Researcher: An aspartate on a target loop meets several side chains of our 87-residue minibinder. The target is a bacterial thioesterase domain-containing protein.

Target sequence: MTADQLAALAASMPFAKLIGFEVVEAGKDRIVARATVRDDLCTAGGIAHGGFLMTLADCAGALGAFLNLPDGAKTTTTPESKTNLIAAAPAGSVLTATATPVSIGRRLQVWQTRIEREDGKLVALTTQSQMNL

Starting binder: SEELEKEIERLSKEIEEKLKNGDDEEALELLKKKIRVMFKLWAENYPVPMITARIGVKVLNFFPNMSEDEALKLVEEEYKKYVKEKQ

Predicted starting complex, target first:
Amino acid sequence: MTADQLAALAASMPFAKLIGFEVVEAGKDRIVARATVRDDLCTAGGIAHGGFLMTLADCAGALGAFLNLPDGAKTTTTPESKTNLIAAAPAGSVLTATATPVSIGRRLQVWQTRIEREDGKLVALTTQSQMNL
Amino acid sequence: SEELEKEIERLSKEIEEKLKNGDDEEALELLKKKIRVMFKLWAENYPVPMITARIGVKVLNFFPNMSEDEALKLVEEEYKKYVKEKQ
């Protein structure tokens, strides 16, 4: 995808746009996204809020599942998502979320997202199920 | 919309049959038609950039040797026809 196509894709998702979700790569087997930890995405302690990290992962995994919807499905929903919050990401950090499929079935998909700092440190790991409807 | 879903399924089967028989040009023409039906079915409920990316994945499933850029260009060309047809 071109830079313009990736930008249009990111801008088309309202809550993703709100958190500054940038799509770096979008394909059937991988989503790579990026977001900067703005001050308003932080806890009182000046590190990325767990809810922001959960949202970043959710956006990446749901986009991956959407691209893999079977022809008869209209949408995808997230019945369950679990995030392990592993390391802090201070304000100003640039985070990379990499979502990959664990399983792509006719009715259910499972996606896993790794969120990493620029230095490669793992910040969060999310596994989410995506129901095809 | 159930009618469009059935049309998409029928077109998918026809495309697969043409590909098995080595009729790649006919398969491609059927795929172009399928792309426009997918826009009819999905564009009212999702932003065009998301639909275009989703359809691009479907194109690569039929033509895995096509590049991602070629696939997306094909989808965008068919989107333009869909828009013109709607007018």
């Amino acid at each position: 995808m071109t830079a313009d196509q990736l930008a249009a894709l990111a801008a088309s998702m309202p809550f993703a746009k709100l958190i500054g979700f940038e799509v770096v790569e979008a394909g059937k087997d991988r989503i790579v996204a990026r977001a900067t930890v703005r001050d308003d995405l932080c806890t009182a302690g000046g590190i990325a809020h767990g809810g922001f990290l959960m949202t970043l992962a959710d956006c990446a995994g749901a986009l991956g599942a959407f691209l893999n919807l079977p022809d008869g499905a209209k949408t995808t929903t997230t019945p369950e998502s679990k995030t392990n919050l592993i390391a802090a990401a201070p304000a100003g950090s640039v985070l990379t979320a990499t979502a990959t499929p664990v399983s792509i079935g006719r009715r259910l998909q499972v996606w896993q997202t790794r969120i990493e700092r620029e230095d490669g440190k793992l910040v969060a790991l999310t596994t989410q199920s995506q129901m095809n409807l | 919309s159930e009618e469009l879903e059935k049309e998409i399924e029928r077109l998918s089967k026809e495309i697969e049959e043409k590909l098995k028989n080595g009729d790649d040009e006919e398969a491609l023409e059927l795929l172009k038609k399928k792309i426009r039906v997918m826009f009819k079915l999905w564009a009212e409920n999702y932003p065009v950039p998301m639909i275009t990316a989703r359809i691009g994945v479907k194109v690569l499933n039929f033509f895995p040797n096509m590049s991602e850029d070629e696939a997306l260009k094909l989808v965008e060309e068919e989107y333009k026809k869909y828009v013109k047809e709607k007018q």

Modeller: That is the target's D71. Every structure and binding effect here is computed, with nothing measured experimentally. Each candidate makes swaps in the parent sequence, the best binder so far, and is compared with it.

Researcher: In binder helix 2, W42 rests against target D71, while K40 has no steady contact. If we make K40R and W42L, do we lose affinity?

Modeller: No, we gain predicted affinity, and this becomes the parent sequence. R40 stays free, L42 meets target K74, and binder K34 and M38 settle against D71. The smaller leucine may let the helix fit better, though neither swap is isolated.

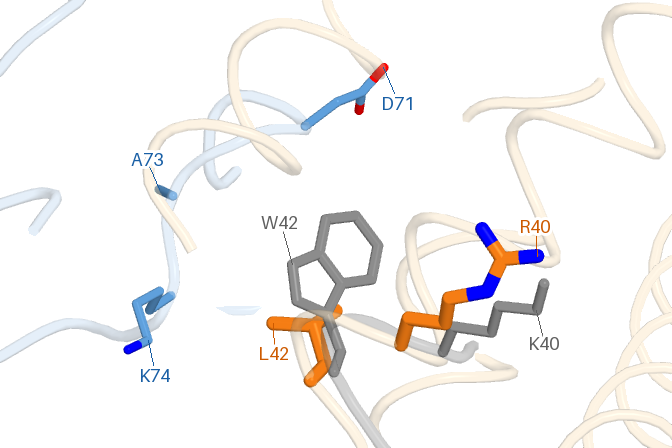
W42L and K40R near target D71 and K74, with old side chains gray, new ones orange and target residues blue. Each close-up shows one of several predicted models, with close polar atoms joined by dashes; the text follows the consensus of the predictions, so the two can differ.

Researcher: Binder loop residue Y46 touches target F66 and hydrogen-bonds to T75, while L42 touches K74. Any binding benefit from L42E with Y46L?

Modeller: None, it's a predicted liability. E42 has no steady partner and L46 keeps only F66. Losing the K74 and T75 contacts probably costs binding.

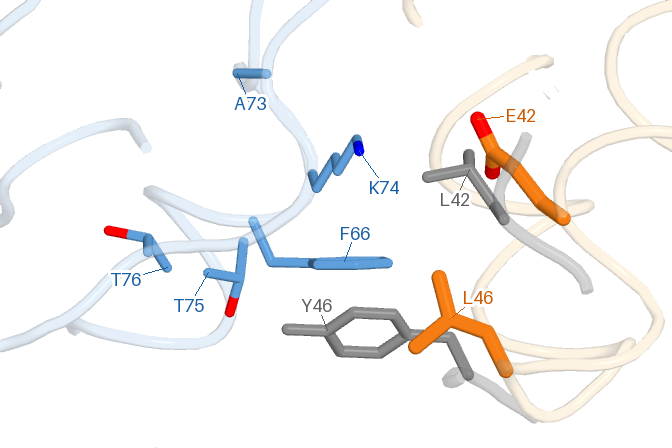
Y46L and L42E near target F66, K74 and T75.

Researcher: M50, in helix 3, nestles against target L9, M13 and F66. Can you tell me whether M50F, with Y46F beside target T75, improves or worsens binding?

Modeller: It greatly worsens predicted binding. F50 adds target L63 and F46 adds K74, but the T75 hydrogen bond disappears. The missing hydroxyl, a rigid ring replacing flexible methionine, or both could be responsible.

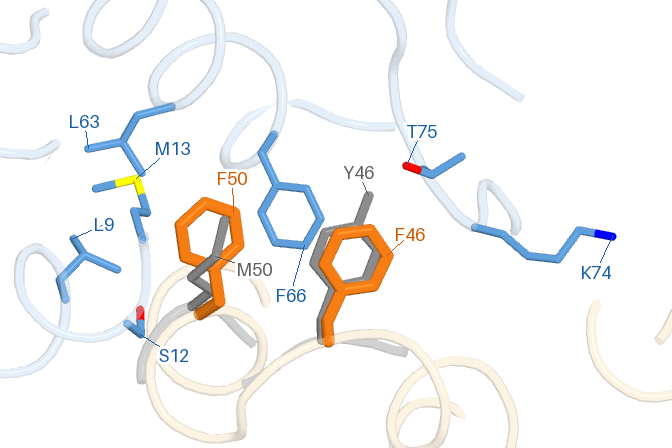
M50F and Y46F near target L9, M13, L63, F66 and T75.

Researcher: In helix 4, D69 grazes target T2 and L72 touches M1. Does D69N with L72Y strengthen or weaken the complex?

Modeller: Neither, in the prediction. N69 has no steady contact and Y72 still touches M1, so the ring seems to do leucine's job.

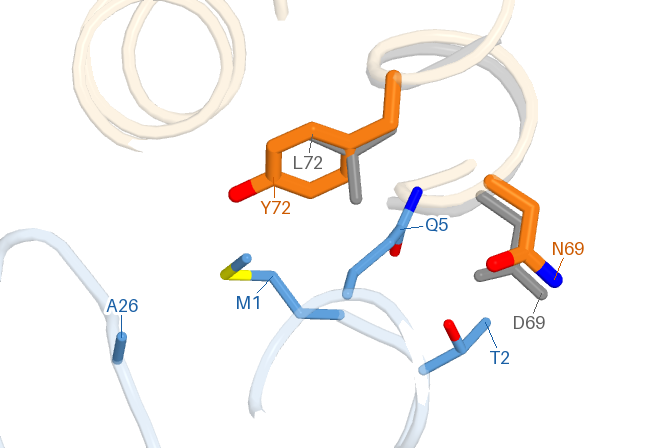
L72Y and D69N near target M1, T2 and Q5.

Researcher: Helix 3's A53 touches target L9 and its N61 hydrogen-bonds to K28; helix 4's E76 bonds to target Q5. Tell me whether A53R, N61E and E76D affect binding.

Modeller: They don't appear to, as modelled. R53 reaches target M1, L67 and the A26 backbone, but E61 only brushes K28 and D76 loses Q5. Gains may offset losses.

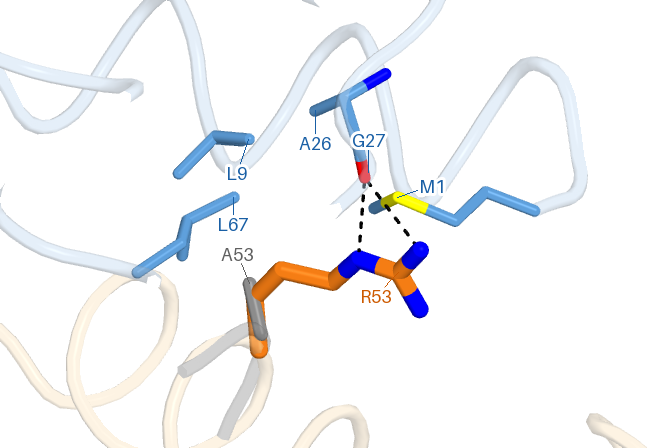
A53R near target M1, L9, A26 and L67.

Researcher: Helix 1's E5 touches target G72; helix 3's T52 and L60 lack steady contacts. Evaluate E5D, T52K and L60Q: better binder, worse binder, or equivalent?

Modeller: Equivalent, by prediction. K52 and Q60 stay free. D5 forms a salt bridge with target K74, perhaps offset by helix 2 losing packing against D71 and G72.

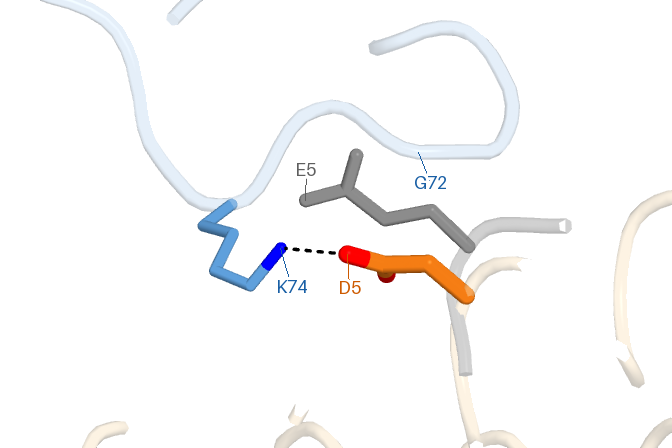
E5D near target G72 and K74.

Researcher: In helix 2, M38 lies against target D71 and L42 against K74. If we make M38K and L42M, do we lose affinity?

Modeller: Yes, predicted affinity falls sharply. K38 pairs with D71 and M42 shifts to target F66, while binder K34 loses its D71 packing and R54 its bond to D71's backbone. Another positive charge may unsettle this region despite the salt bridge, but L42M could share the blame.

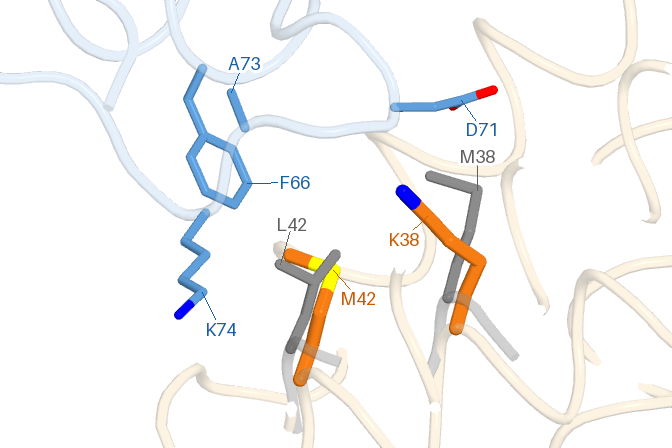
L42M and M38K near target F66, D71 and K74.

Researcher: The binder's S12, in helix 1, grazes target D71, helix 3's G56 is free, and L72 touches target M1. Any binding benefit from S12A, G56M and L72Y?

Modeller: Yes, a predicted benefit, and all three enter the parent sequence. A12 sits against D71, M56 brushes M1, and Y72 meets target Q5. L72Y was neutral alongside D69N, which hints at the other swaps or the combination, perhaps through a snugger fit.

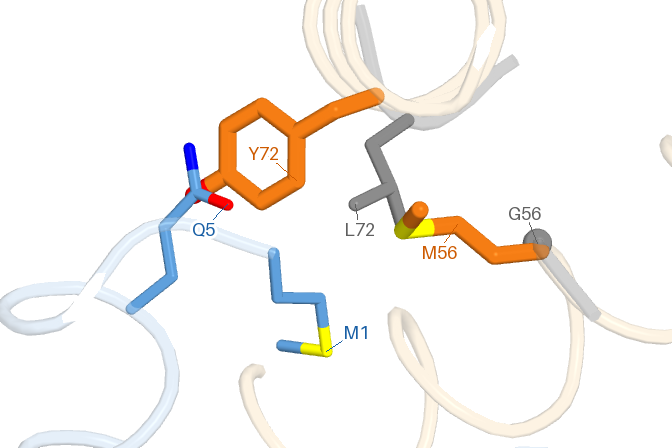
L72Y and G56M near target M1 and Q5.

Researcher: Binder E5 now touches target G72 and forms a salt bridge with K74; Y46 still holds F66 and T75. Does E5D with Y46S improve or worsen binding?

Modeller: It worsens computed binding. D5 only skims G72, and S46 keeps F66 but loses T75. Serine's hydroxyl probably cannot reach as far as tyrosine's, and the lost salt bridge may contribute.

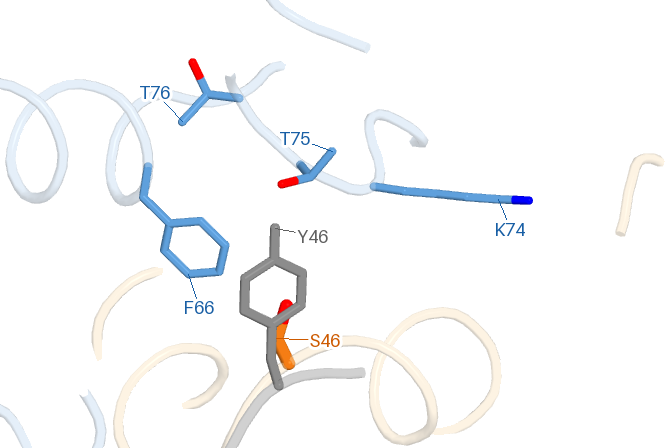
Y46S near target F66 and T75.

Researcher: Helix 2's K34 forms a salt bridge with target D71, and M56 brushes M1. Does K34T with M56F strengthen or weaken the complex?

Modeller: It weakens the modelled complex. F56 leans on M1, but T34 loses D71. Binder K58 picks up a bridge to D71, apparently without making up for the missing lysine.

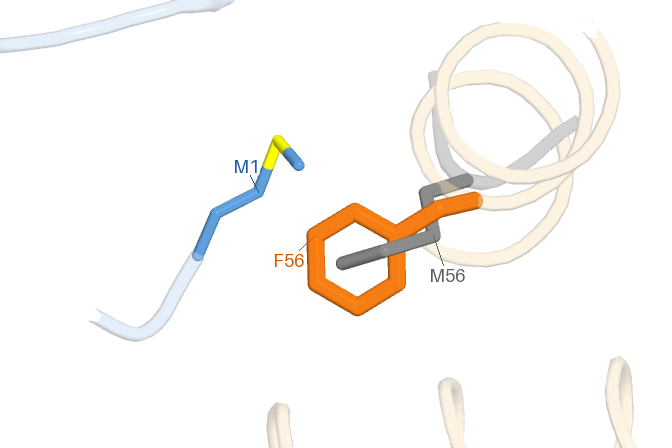
M56F near target M1.

Researcher: In helix 4, E68 hydrogen-bonds to the target's M1 backbone and D69 is free. Tell me whether E68Q with D69N affects binding.

Modeller: It isn't predicted to. Q68 keeps the bond and N69 stays free, suggesting that neither negative charge is needed.

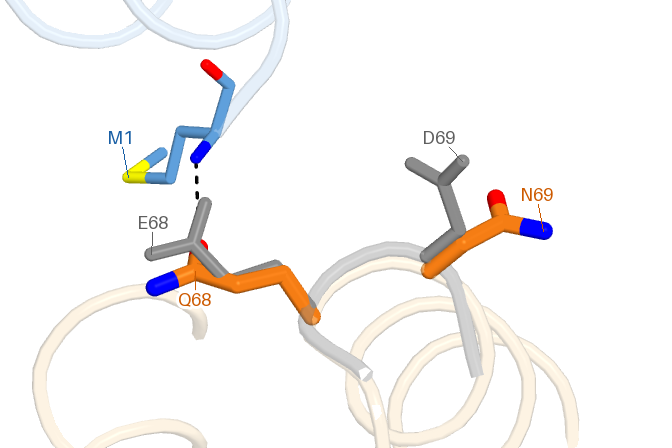
E68Q and D69N near target M1.

Researcher: Helix 3's P49 rests on the target's A8 and S12, while binder E5 holds K74 and E68 holds M1. Evaluate E5D, P49T and E68Y: better, worse, or equivalent?

Modeller: A far worse binder, by prediction. D5 keeps the salt bridge, and T49 keeps A8 and hydrogen-bonds to target S12. However, Y68 loses M1 and binder N61 loses its K28 bond. Those losses, or giving up proline's rigidity, may explain it.

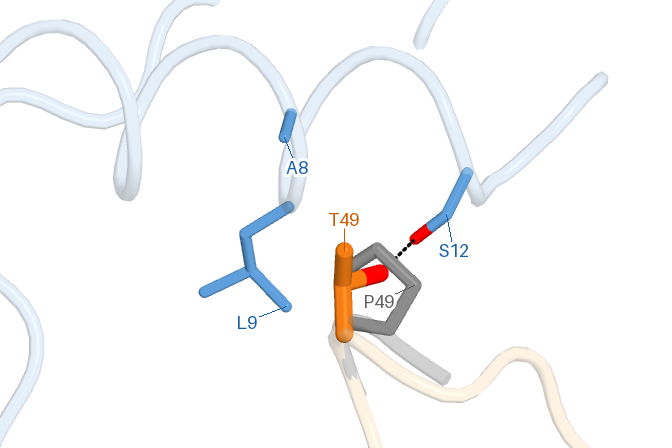
P49T near target A8, L9 and S12.

Researcher: Binder E5 and helix 2's L41 both touch target K74. If we make E5D and L41V, do we lose affinity?

Modeller: No, predicted affinity is kept. D5 retains the salt bridge and V41 still touches K74, so shorter side chains seem sufficient. That points away from E5D as the cause of the earlier setbacks.

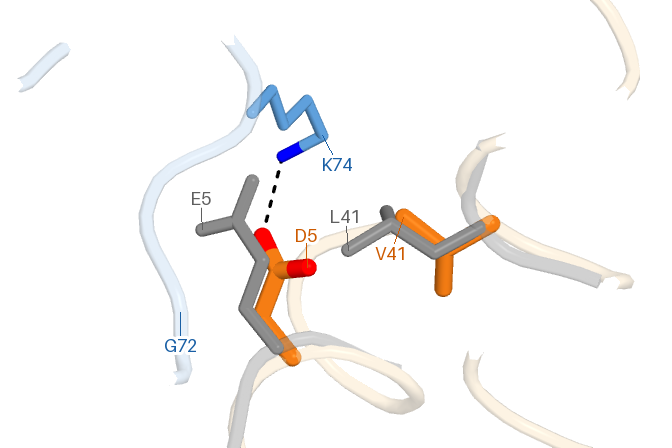
E5D and L41V near target G72 and K74.

Researcher: In helix 3, V57 touches target K28 and K58 hydrogen-bonds to the L69 backbone. Any binding benefit from V57Y with K58F?

Modeller: None, it's a computed liability. Y57 covers target A26, G27 and K28, bonding to A26's backbone, and F58 lies against P70 and D71. The hydrogen bonds to L69 and from binder N61 to K28 vanish, which may outweigh the aromatic packing.

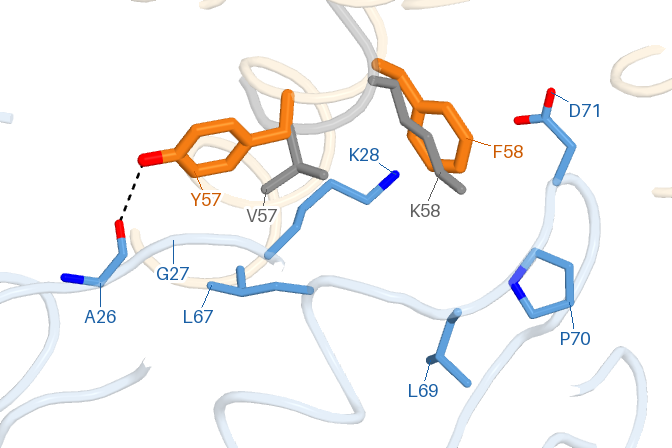
V57Y and K58F near target A26, K28, L69, P70 and D71.

Researcher: Neither D23, in a binder loop, nor helix 4's V75 steadily touches the target. Can you tell me whether D23K with V75A improves or worsens binding?

Modeller: Neither; the prediction looks neutral. Both remain off the interface, probably why even a charge reversal is tolerated.

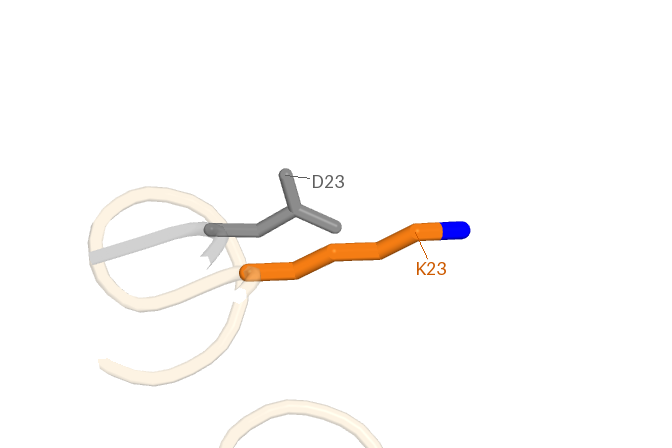
D23K, with no target residue close enough to draw.

Researcher: Binder L41 touches target K74, while helix 4's D69 and V83 are free. Do L41V, D69N and V83K strengthen or weaken the complex?

Modeller: They do neither, as modelled. V41 keeps K74 and the others stay free, so the interface seems largely preserved.

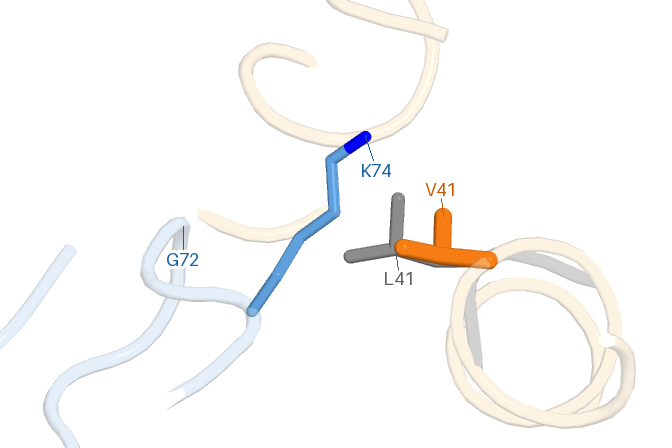
L41V near target G72 and K74.

Researcher: Which design is best overall?

Modeller: The one carrying S12A, K40R, W42L, G56M and L72Y. It is predicted to bind far better than the start, with a confidently modelled interface.

Final binder: SEELEKEIERLAKEIEEKLKNGDDEEALELLKKKIRVMFRLLAENYPVPMITARIMVKVLNFFPNMSEDEAYKLVEEEYKKYVKEKQ

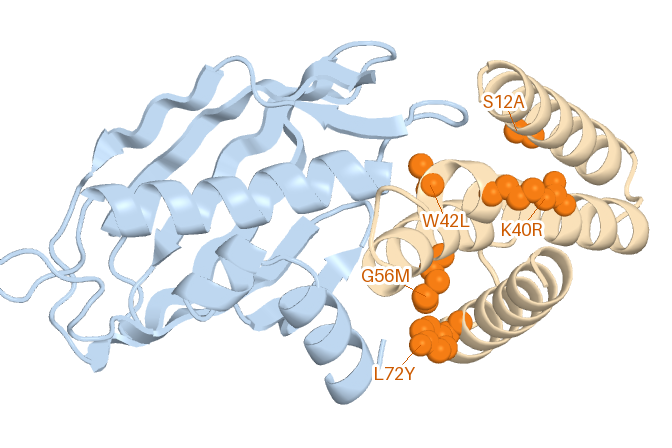
The whole final complex, target pale blue and binder pale orange, with side chains that differ from the start as orange spheres.

Researcher: What does this target want from a binder?

Modeller: The predictions favor surrounding target D71 with small or aliphatic groups, binder A12 and I8, plus K34's positive charge. Target K74 suits an acid at binder position 5 and aliphatic side chains at 41 and 42.

They also favor tyrosine at binder 46, reaching target F66 and T75, with proline at 49 and flexible methionine at 50 against the target's helical surface. Binder R54, never swapped, and K58 donate hydrogen bonds to the target loop's backbone, while glutamate or glutamine at 68 holds target M1.

They disfavor replacing binder Y46, shortening K34, adding lysine at 38, glutamate at 42 or threonine at 49, and placing aromatics at 50, 57, 58 or 68. Those swaps all came in combinations, so individual blame remains an inference.